The nanobody covers a surface of an FeS cluster biogenesis domain-containing protein where an aromatic-rich N-terminal loop meets a short strand and a helical stretch, with charged residues among the hydrophobic ones. All structures and binding effects here are computed, not measured at the bench.

Target: MELHSGTFNPEDFPWQGLTLTPAAAAHIRELAAKQPGILGVRLSVKQTGCAGFGYVLDTVREPDKDDLVFEAEGAKLFVPLKAMPFIDGTEVDYVQEGLNQLFKFHNPKAQNECGCGESFGV

Starting binder: QLQLVESGGGLVQPGGSLRLSCEASGFTSGAFVMGWYRQAPGKQRELVAYIIDDDYTYYADSVKGRFTISRDNAKNTVYLQMNSLRPEDTAIYYCAKGVIDDRGRLVPYWGKGTPVTVSS

The two are predicted to dock like this:
Amino acid sequence: MELHSGTFNPEDFPWQGLTLTPAAAAHIRELAAKQPGILGVRLSVKQTGCAGFGYVLDTVREPDKDDLVFEAEGAKLFVPLKAMPFIDGTEVDYVQEGLNQLFKFHNPKAQNECGCGESFGV
Amino acid sequence: QLQLVESGGGLVQPGGSLRLSCEASGFTSGAFVMGWYRQAPGKQRELVAYIIDDDYTYYADSVKGRFTISRDNAKNTVYLQMNSLRPEDTAIYYCAKGVIDDRGRLVPYWGKGTPVTVSS
């Protein structure tokens, strides 16, 4: 088996994968350090309304067998295979907006997003 | 023993049809992702179509409306129905199955290929 770790080779498969900003990676590491058994976070989608999707973010203790894993700076981002057509290429950020700190998702496949970045249409 | 077996290739006239089959065996259960790639002489391998479970299909622009990917869960088999074939569809067609490794990366497992020639 060729051991190239790039599971998203554009010439072999159509997906480029997801990335984490340094701020997002730092926060994910912080979440994992707070409780034993937390491996990282999982980003998935749910259908919202007639034509939209929402991002769903959870902490992960036990990865799903169908999860893909993207790593940056010791942080792990888990993504269900079925979510990839909708969110491939997303950059996950962690920002301060006013008094709140929250994850933001920059998704190149999104054709419209709400102002908070938690919902998108394709 | 992991195995992908393609069949259904051959020689066909322009405007004709072929149905390719790919039977997967020896793979463990999990999310189903399989696809077809093709490689014409002197060209790079290109994605033709893929299917995830029964939920999502993708087609390259060059084949949309002419090719249809489908699967048969009972036989762990993927099909590519190719209609309105053109000389530029001439290639070796490879089945590929996505396998998620122990680090959570999606890697392809390739079949041996089945040749398709479209020529008058």
């Amino acid at each position: 088996m060729e051991l190239h770790s790039g599971t998203f080779n554009p010439e072999d498969f159509p997906w480029q994968g997801l990335t984490l900003t340094p701020a997002a990676a730092a926060h994910i590491r912080e979440l994992a350090a707070k409780q034993p058994g937390i491996l990282g976070v999982r980003l998935s989608v749910k259908q919202t309304g007639c034509a939209g999707f929402g991002y769903v973010l959870d902490t992960v203790r036990e990865p799903d067998k169908d999860d893909l894993v993207f790593e940056a700076e010791g942080a792990k981002l888990f993504v269900p295979l079925k979510a990839m057509p909708f969110i491939d290429g997303t950059e996950v950020d962690y920002v301060q907006e006013g008094l709140n700190q929250l994850f933001k998702f920059h998704n190149p496949k999104a054709q419209n997003e709400c102002g908070c970045g938690e919902s998108f249409g394709v | 023993q992991l195995q992908l077996v393609e069949s259904g290739g051959g020689l066909v006239q322009p405007g004709g049809s072929l149905r390719l089959s790919c039977e997967a065996s020896g793979f463990t259960s999990g999310a189903f992702v399989m696809g077809w790639y093709r490689q014409a002489p002197g060209k790079q391998r290109e994605l033709v179509a893929y299917i995830i479970d029964d939920d999502y299909t993708y087609y390259a622009d060059s084949v949309k409306g002419r090719f249809t990917i489908s699967r048969d869960n009972a036989k762990n088999t993927v099909y590519l129905q190719m209609n309105s074939l053109r000389p530029e569809d001439t290639a070796i067609y490879y089945c590929a199955k996505g396998v998620i490794d122990d680090r959570g990366r999606l890697v392809p497992y390739w079949g041996k290929g089945t040749p398709v020639t479209v020529s008058s």

Numbering is sequential along each chain and follows no antibody scheme. Each mutant is one edit to the template, meaning the best design so far, and is compared with it.

Tried p.Asp55Gln; binding to the target drops, per model. In CDR2, Asp55 sits just within reach of target Lys82, whereas the glutamine mutant cannot be placed reliably on the target. The lost negative charge may matter, since attraction to a lysine does not require close packing. Asp55 stays.

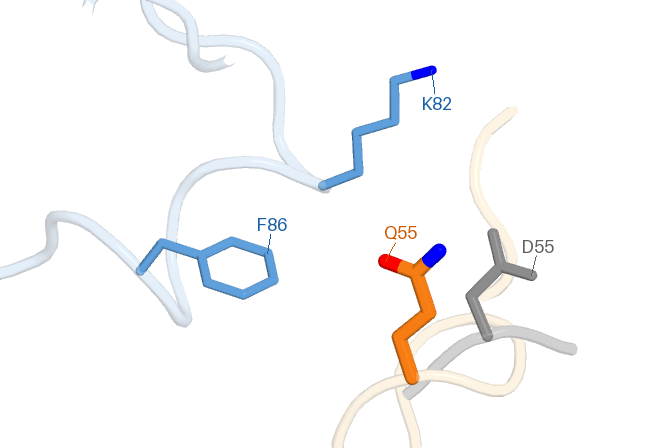
The p.Asp55Gln site with target Lys82 and Phe86; close-ups show the old side chain in gray, the new one in orange and target residues in blue. Here and below, any dashes link polar atoms that lie close in one sampled model; the text counts only contacts that most of the models share.

Should p.Pro108Phe be adopted, the target is predicted to be held more tightly. The CDR3 proline only grazes target Asp12, while phenylalanine lies against target Phe8 and Phe13, plausibly forming a small aromatic cluster. Binder Ile100 also gains contact with target Asp67, and binder Tyr109 with target Ser5. This mutant becomes the template.

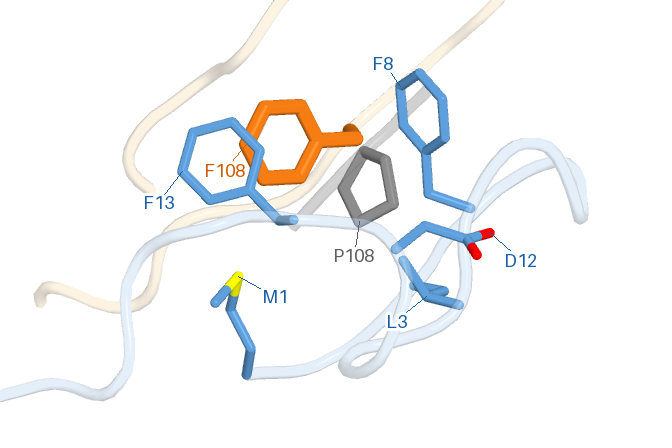
The p.Pro108Phe site with target residues including Phe8, Asp12 and Phe13.

If p.Tyr109Asn is made, predicted binding is comparable. The CDR3 tyrosine rests on target Ser5; asparagine only brushes target His4 and Ser5, and binder Tyr56 loses target Phe86. Neither lost contact appears essential. The template keeps Tyr109.

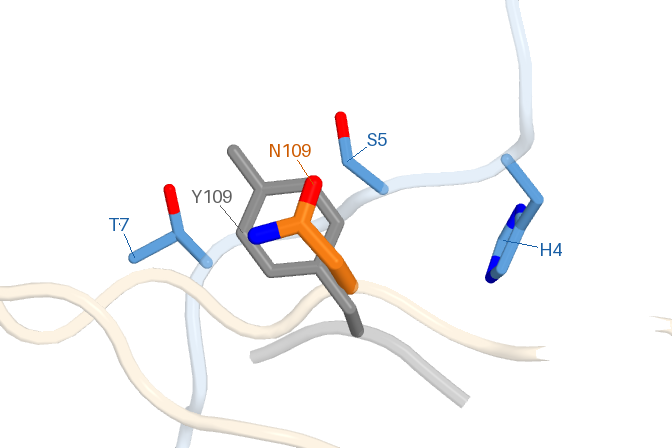
The p.Tyr109Asn site with target His4, Ser5 and Thr7.

With p.Leu106Val, the binder is predicted to be far poorer than the template. Leucine reaches from CDR3 to target Phe13 and Trp15, but valine meets target Leu68 instead, and binder Tyr56 again loses target Phe86. The shorter, beta-branched side chain probably leaves the two rings poorly covered, so hydrophobicity alone seems insufficient. Leu106 stays.

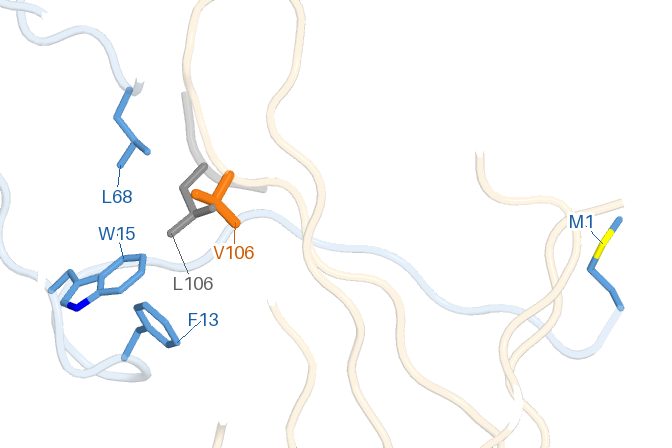
The p.Leu106Val site with target residues including Phe13, Trp15 and Leu68.

Once p.Arg103Tyr is introduced, binding is expected to stay level with the template. Both residues at this CDR3 position merely skim target Val69, suggesting that neither the charge nor the ring has much to engage. The edit is not kept.

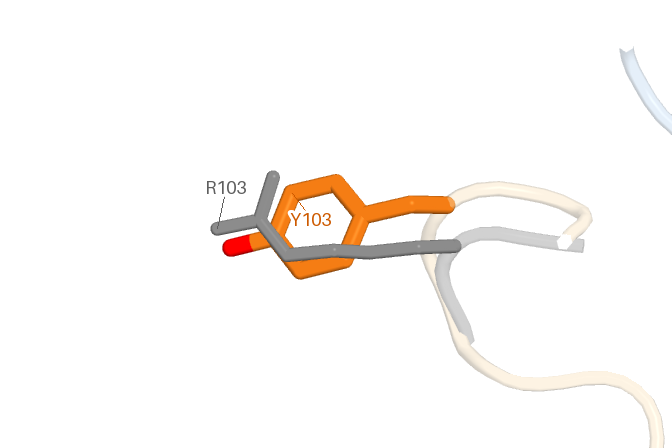
The p.Arg103Tyr site, with no target residue near enough to draw.

Tried p.Gly104Ile; modelled binding drops sharply. Gly104 joins CDR3 to the target strand through a backbone-to-backbone hydrogen bond with Val69. The mutant gives no dependable bound arrangement. Glycine allows close approach and unusual backbone angles, and a branched side chain may prevent either. Gly104 stays.

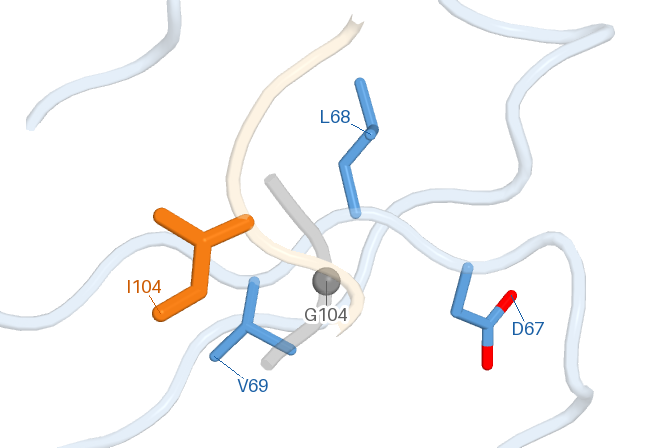
The p.Gly104Ile site with target Asp67, Leu68 and Val69.

Should p.Ser29Tyr be adopted, the target is expected to be held about as tightly. Serine and tyrosine alike make only marginal contact from CDR1 with target Lys65. Elsewhere, binder Tyr37 and Phe108 lose target Phe8, and binder Tyr109 loses target Ser5, apparently at little cost. The template keeps Ser29.

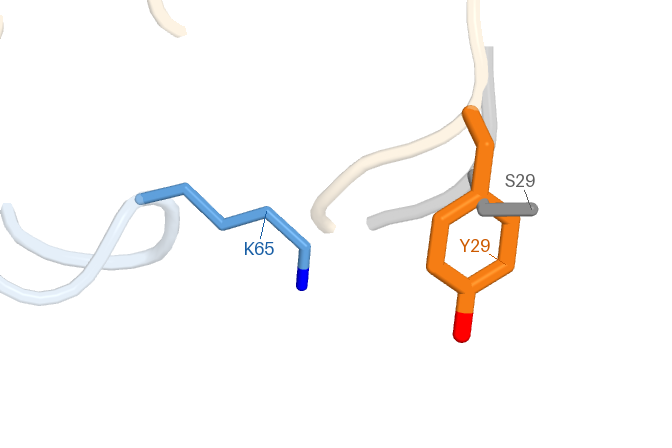
The p.Ser29Tyr site with target Lys65.

If p.Tyr56Val is made, predicted binding is poorer. The CDR2 tyrosine spans Pro85 and Phe86 on the target helix, while valine reaches only Pro85. A broad ring probably covers this patch better. The Phe86 contact alone is an incomplete explanation, because p.Tyr109Asn loses it without penalty. Tyr56 stays.

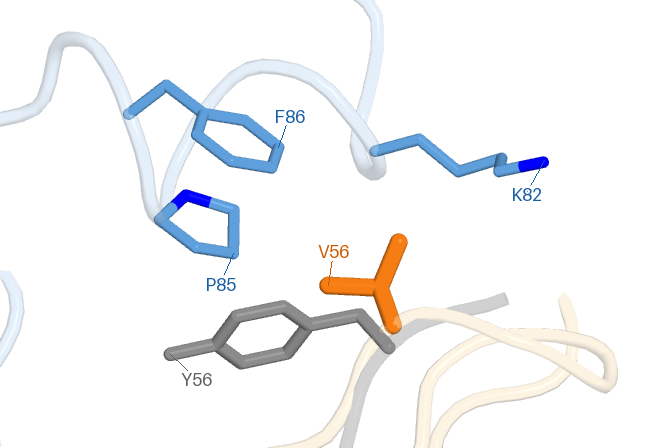
The p.Tyr56Val site with target Lys82, Pro85 and Phe86.

With p.Gly30Pro, the binder is predicted to be on par with the template. The CDR1 glycine lies at the fringe of target Lys65 and Asp66. Proline settles against Lys65, but binder Ala31 loses its backbone hydrogen bond to target Asp66. The gain and loss may cancel, and Gly30 is retained.

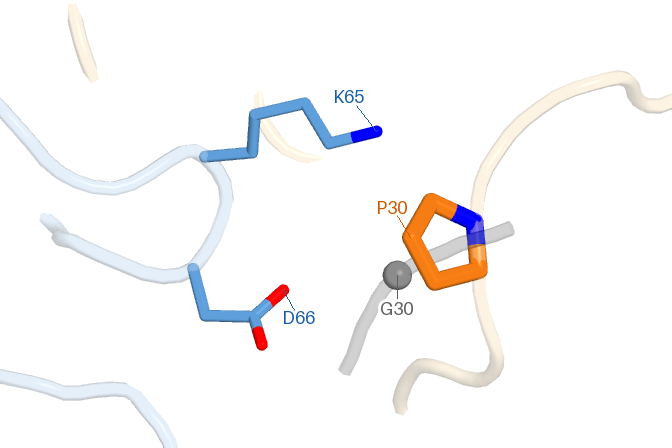
The p.Gly30Pro site with target Lys65 and Asp66.

Once p.Arg105Tyr is introduced, binding is expected to decrease relative to the template. The CDR3 arginine grazes target Leu68, and tyrosine does little more with Leu68 and Val69. Binder Tyr56 loses target Phe86, but these small shifts do not clearly explain the decline. The edit is dropped.

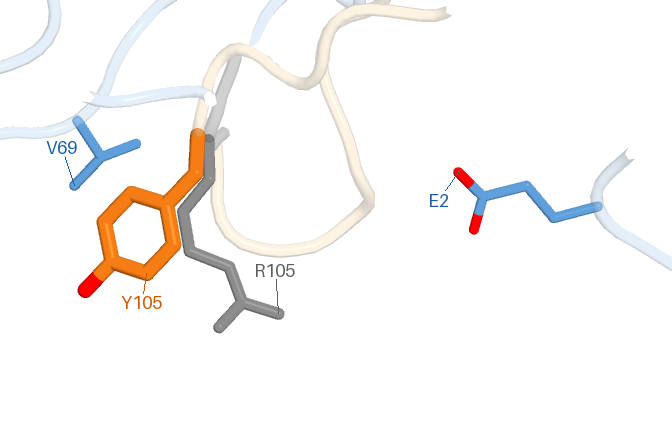
The p.Arg105Tyr site with target Glu2 and Val69.

Tried p.Arg105Ser; binding holds steady, per model. Serine keeps the same glancing contact with target Leu68. Arginine's charge and length thus seem dispensable, and the tyrosine penalty more likely reflects its rigid bulk. The template is unchanged.

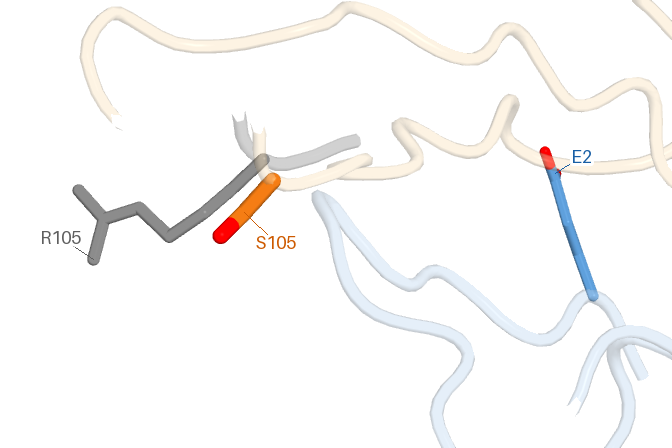
The p.Arg105Ser site with target Glu2.

Should p.Ala31Leu be adopted, the target is predicted to be held more tightly. This CDR1 position keeps its backbone hydrogen bond and packing with target Asp66, while its other contact moves from target Leu81 to Lys82. Leucine may benefit from lying along the hydrocarbon part of the lysine. This mutant, which also carries Phe108, becomes the template.

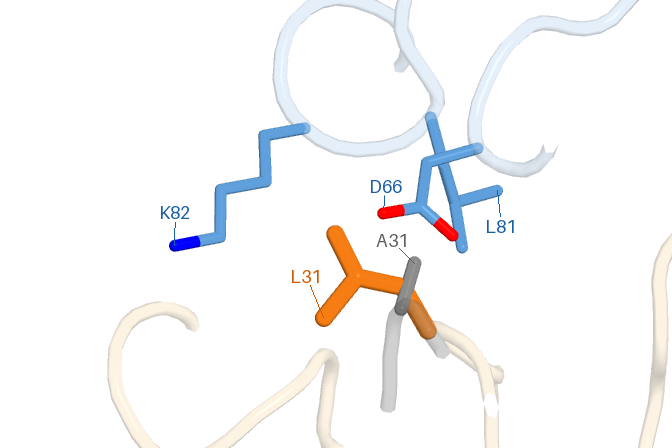
The p.Ala31Leu site with target Asp66, Leu81 and Lys82.

If p.Leu31Tyr is made, predicted binding is much poorer. Tyrosine adds target Leu81 to the Asp66 and Lys82 contacts, but the backbone hydrogen bond to Asp66 disappears. Binder Tyr56 also loses target Phe86, and binder Leu106 loses target Leu68. The ring may be too large to fit without displacing the loop. Leu31 stays.

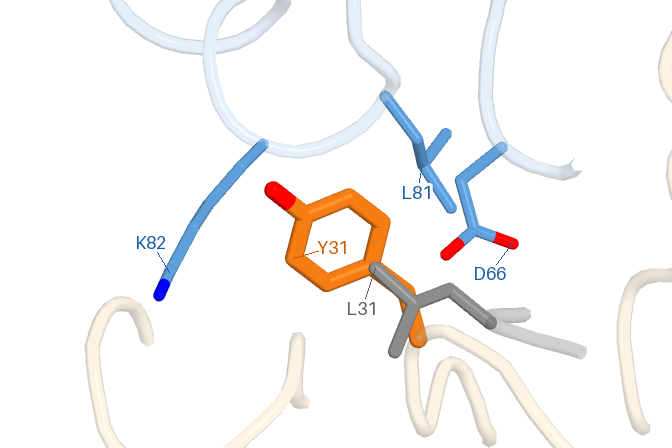
The p.Leu31Tyr site with target Asp66, Leu81 and Lys82.

With the reversion p.Phe108Pro, the binder is predicted to be far poorer than the template. Here phenylalanine rests against target Phe13, whereas proline meets target Phe8. Binder Tyr50 gains target Pro14 and binder Leu106 gains target Leu81, while binder Tyr56 loses target Phe86. Both directions of this swap point to the value of a ring against Phe13. Phe108 stays.

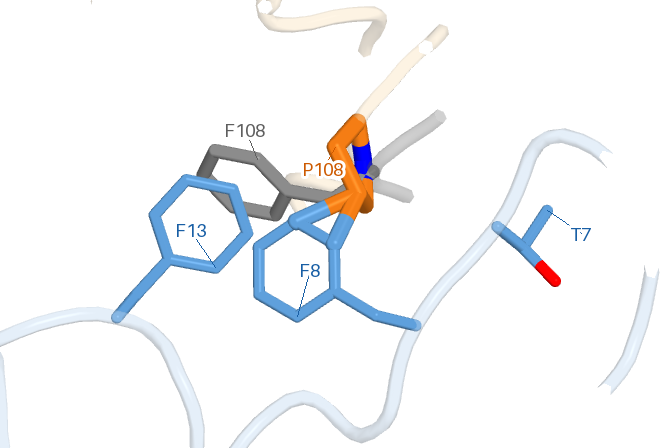
The p.Phe108Pro site with target Thr7, Phe8 and Phe13.

Once p.Ile100Trp is introduced, binding is expected to decrease greatly. The CDR3 isoleucine nestles among target Asp66, Asp67, Leu68 and Leu81, where strand and helix meet. No trustworthy complex emerges with tryptophan, which is plausibly too bulky for that space. Ile100 stays.

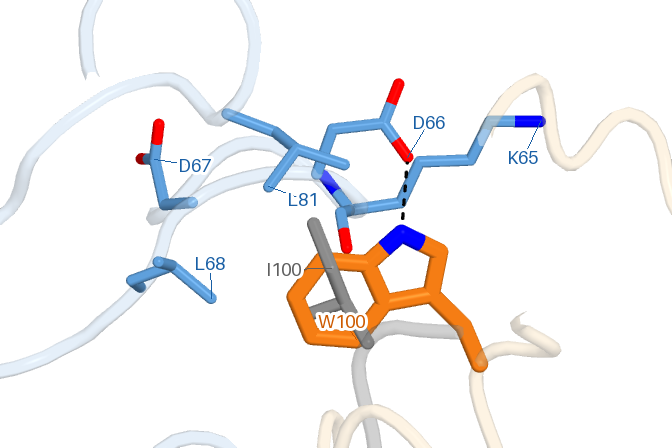
The p.Ile100Trp site with target residues including Asp66, Asp67, Leu68 and Leu81.

Tried p.Ile52Phe; binding falls steeply, per model. Isoleucine fits from CDR2 between target Trp15, Leu81 and Pro85. The mutant's placement is too uncertain to assign contacts, but a rigid ring may overfill this hydrophobic site. Ile52 stays.

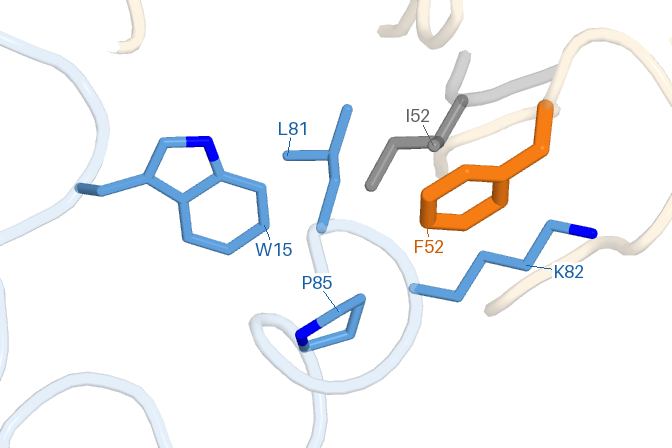
The p.Ile52Phe site with target Trp15, Leu81, Lys82 and Pro85.

Should p.Phe32Ser be adopted, the target is expected to be held more tightly. Neither residue at this CDR1 position does more than brush target Leu81, so local contacts do not explain the gain. In the framework, binder Leu2 picks up target Leu3 and binder Leu47 picks up target Phe13, perhaps because the nanobody seats differently without the ring. This mutant becomes the template.

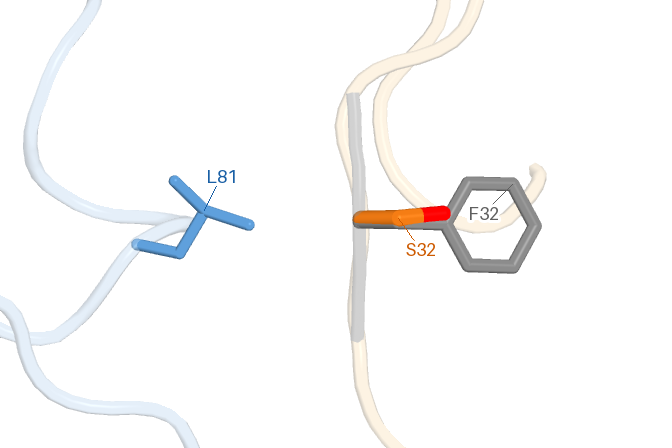
The p.Phe32Ser site with target Leu81.

If the reversion p.Leu31Ala is made, predicted binding is comparable. Alanine keeps the hydrogen bond and packing with target Asp66 and trades target Lys82 for Leu81. Binder Ile52 gains target Lys82, while binder Tyr37 and Phe108 lose target Phe8 and binder Leu47 loses target Phe13. Leucine's earlier advantage is not seen beside Ser32, so it may depend on its neighbor. The template keeps Leu31.

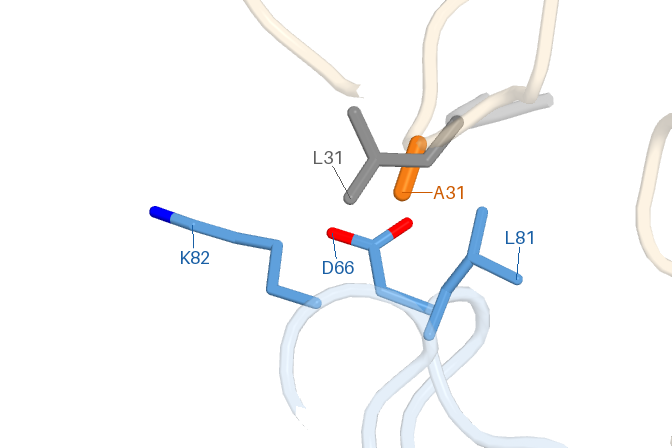
The p.Leu31Ala site with target Asp66, Leu81 and Lys82.

The best design overall carries p.Ala31Leu, p.Phe32Ser and p.Pro108Phe. It is predicted to bind far better than the starting binder, and its interface is modelled with confidence.

Final binder: QLQLVESGGGLVQPGGSLRLSCEASGFTSGLSVMGWYRQAPGKQRELVAYIIDDDYTYYADSVKGRFTISRDNAKNTVYLQMNSLRPEDTAIYYCAKGVIDDRGRLVFYWGKGTPVTVSS

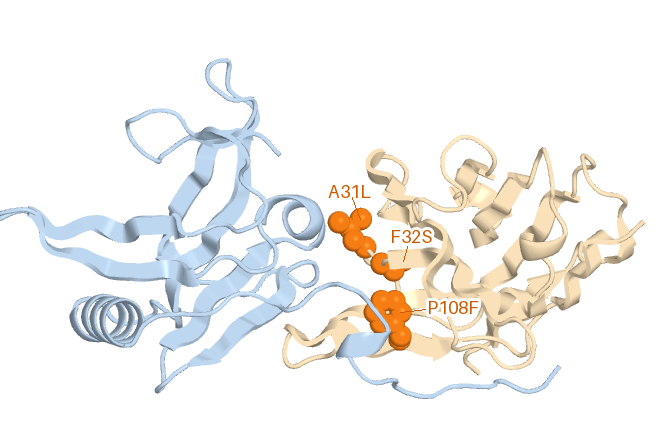
The final complex, with the target in pale blue, the binder in pale orange and the side chains that differ from the start as orange spheres.

The predictions favor a binder that covers the target's aromatic loop with hydrophobic side chains of sufficient reach: phenylalanine at binder position 108 against target Phe13, and leucine at 106 against target Trp15. Around target Leu81 they favor isoleucine over the aromatics tried at binder positions 52 and 100. Along the helix they favor a broad ring at binder position 56 and an acid at 55, which in the final model joins binder Asp53 in salt bridges to target Lys82. Binder Arg45 pairs with target Asp12 and binder Tyr50 hydrogen-bonds to target Trp15, though no mutant tests either.

The favored designs also keep two backbone hydrogen bonds, from binder Gly104 to target Val69 and from leucine or alanine at binder position 31 to target Asp66. Serine is preferred to phenylalanine at binder position 32, while 29, 30, 103 and 109 tolerate the replacements tried. In the binder, the predictions argue against shortening Leu106 or Tyr56, neutralizing Asp55, returning 108 to proline, putting a bulky residue at 104, and placing large rings at 31, 52, 100 or 105.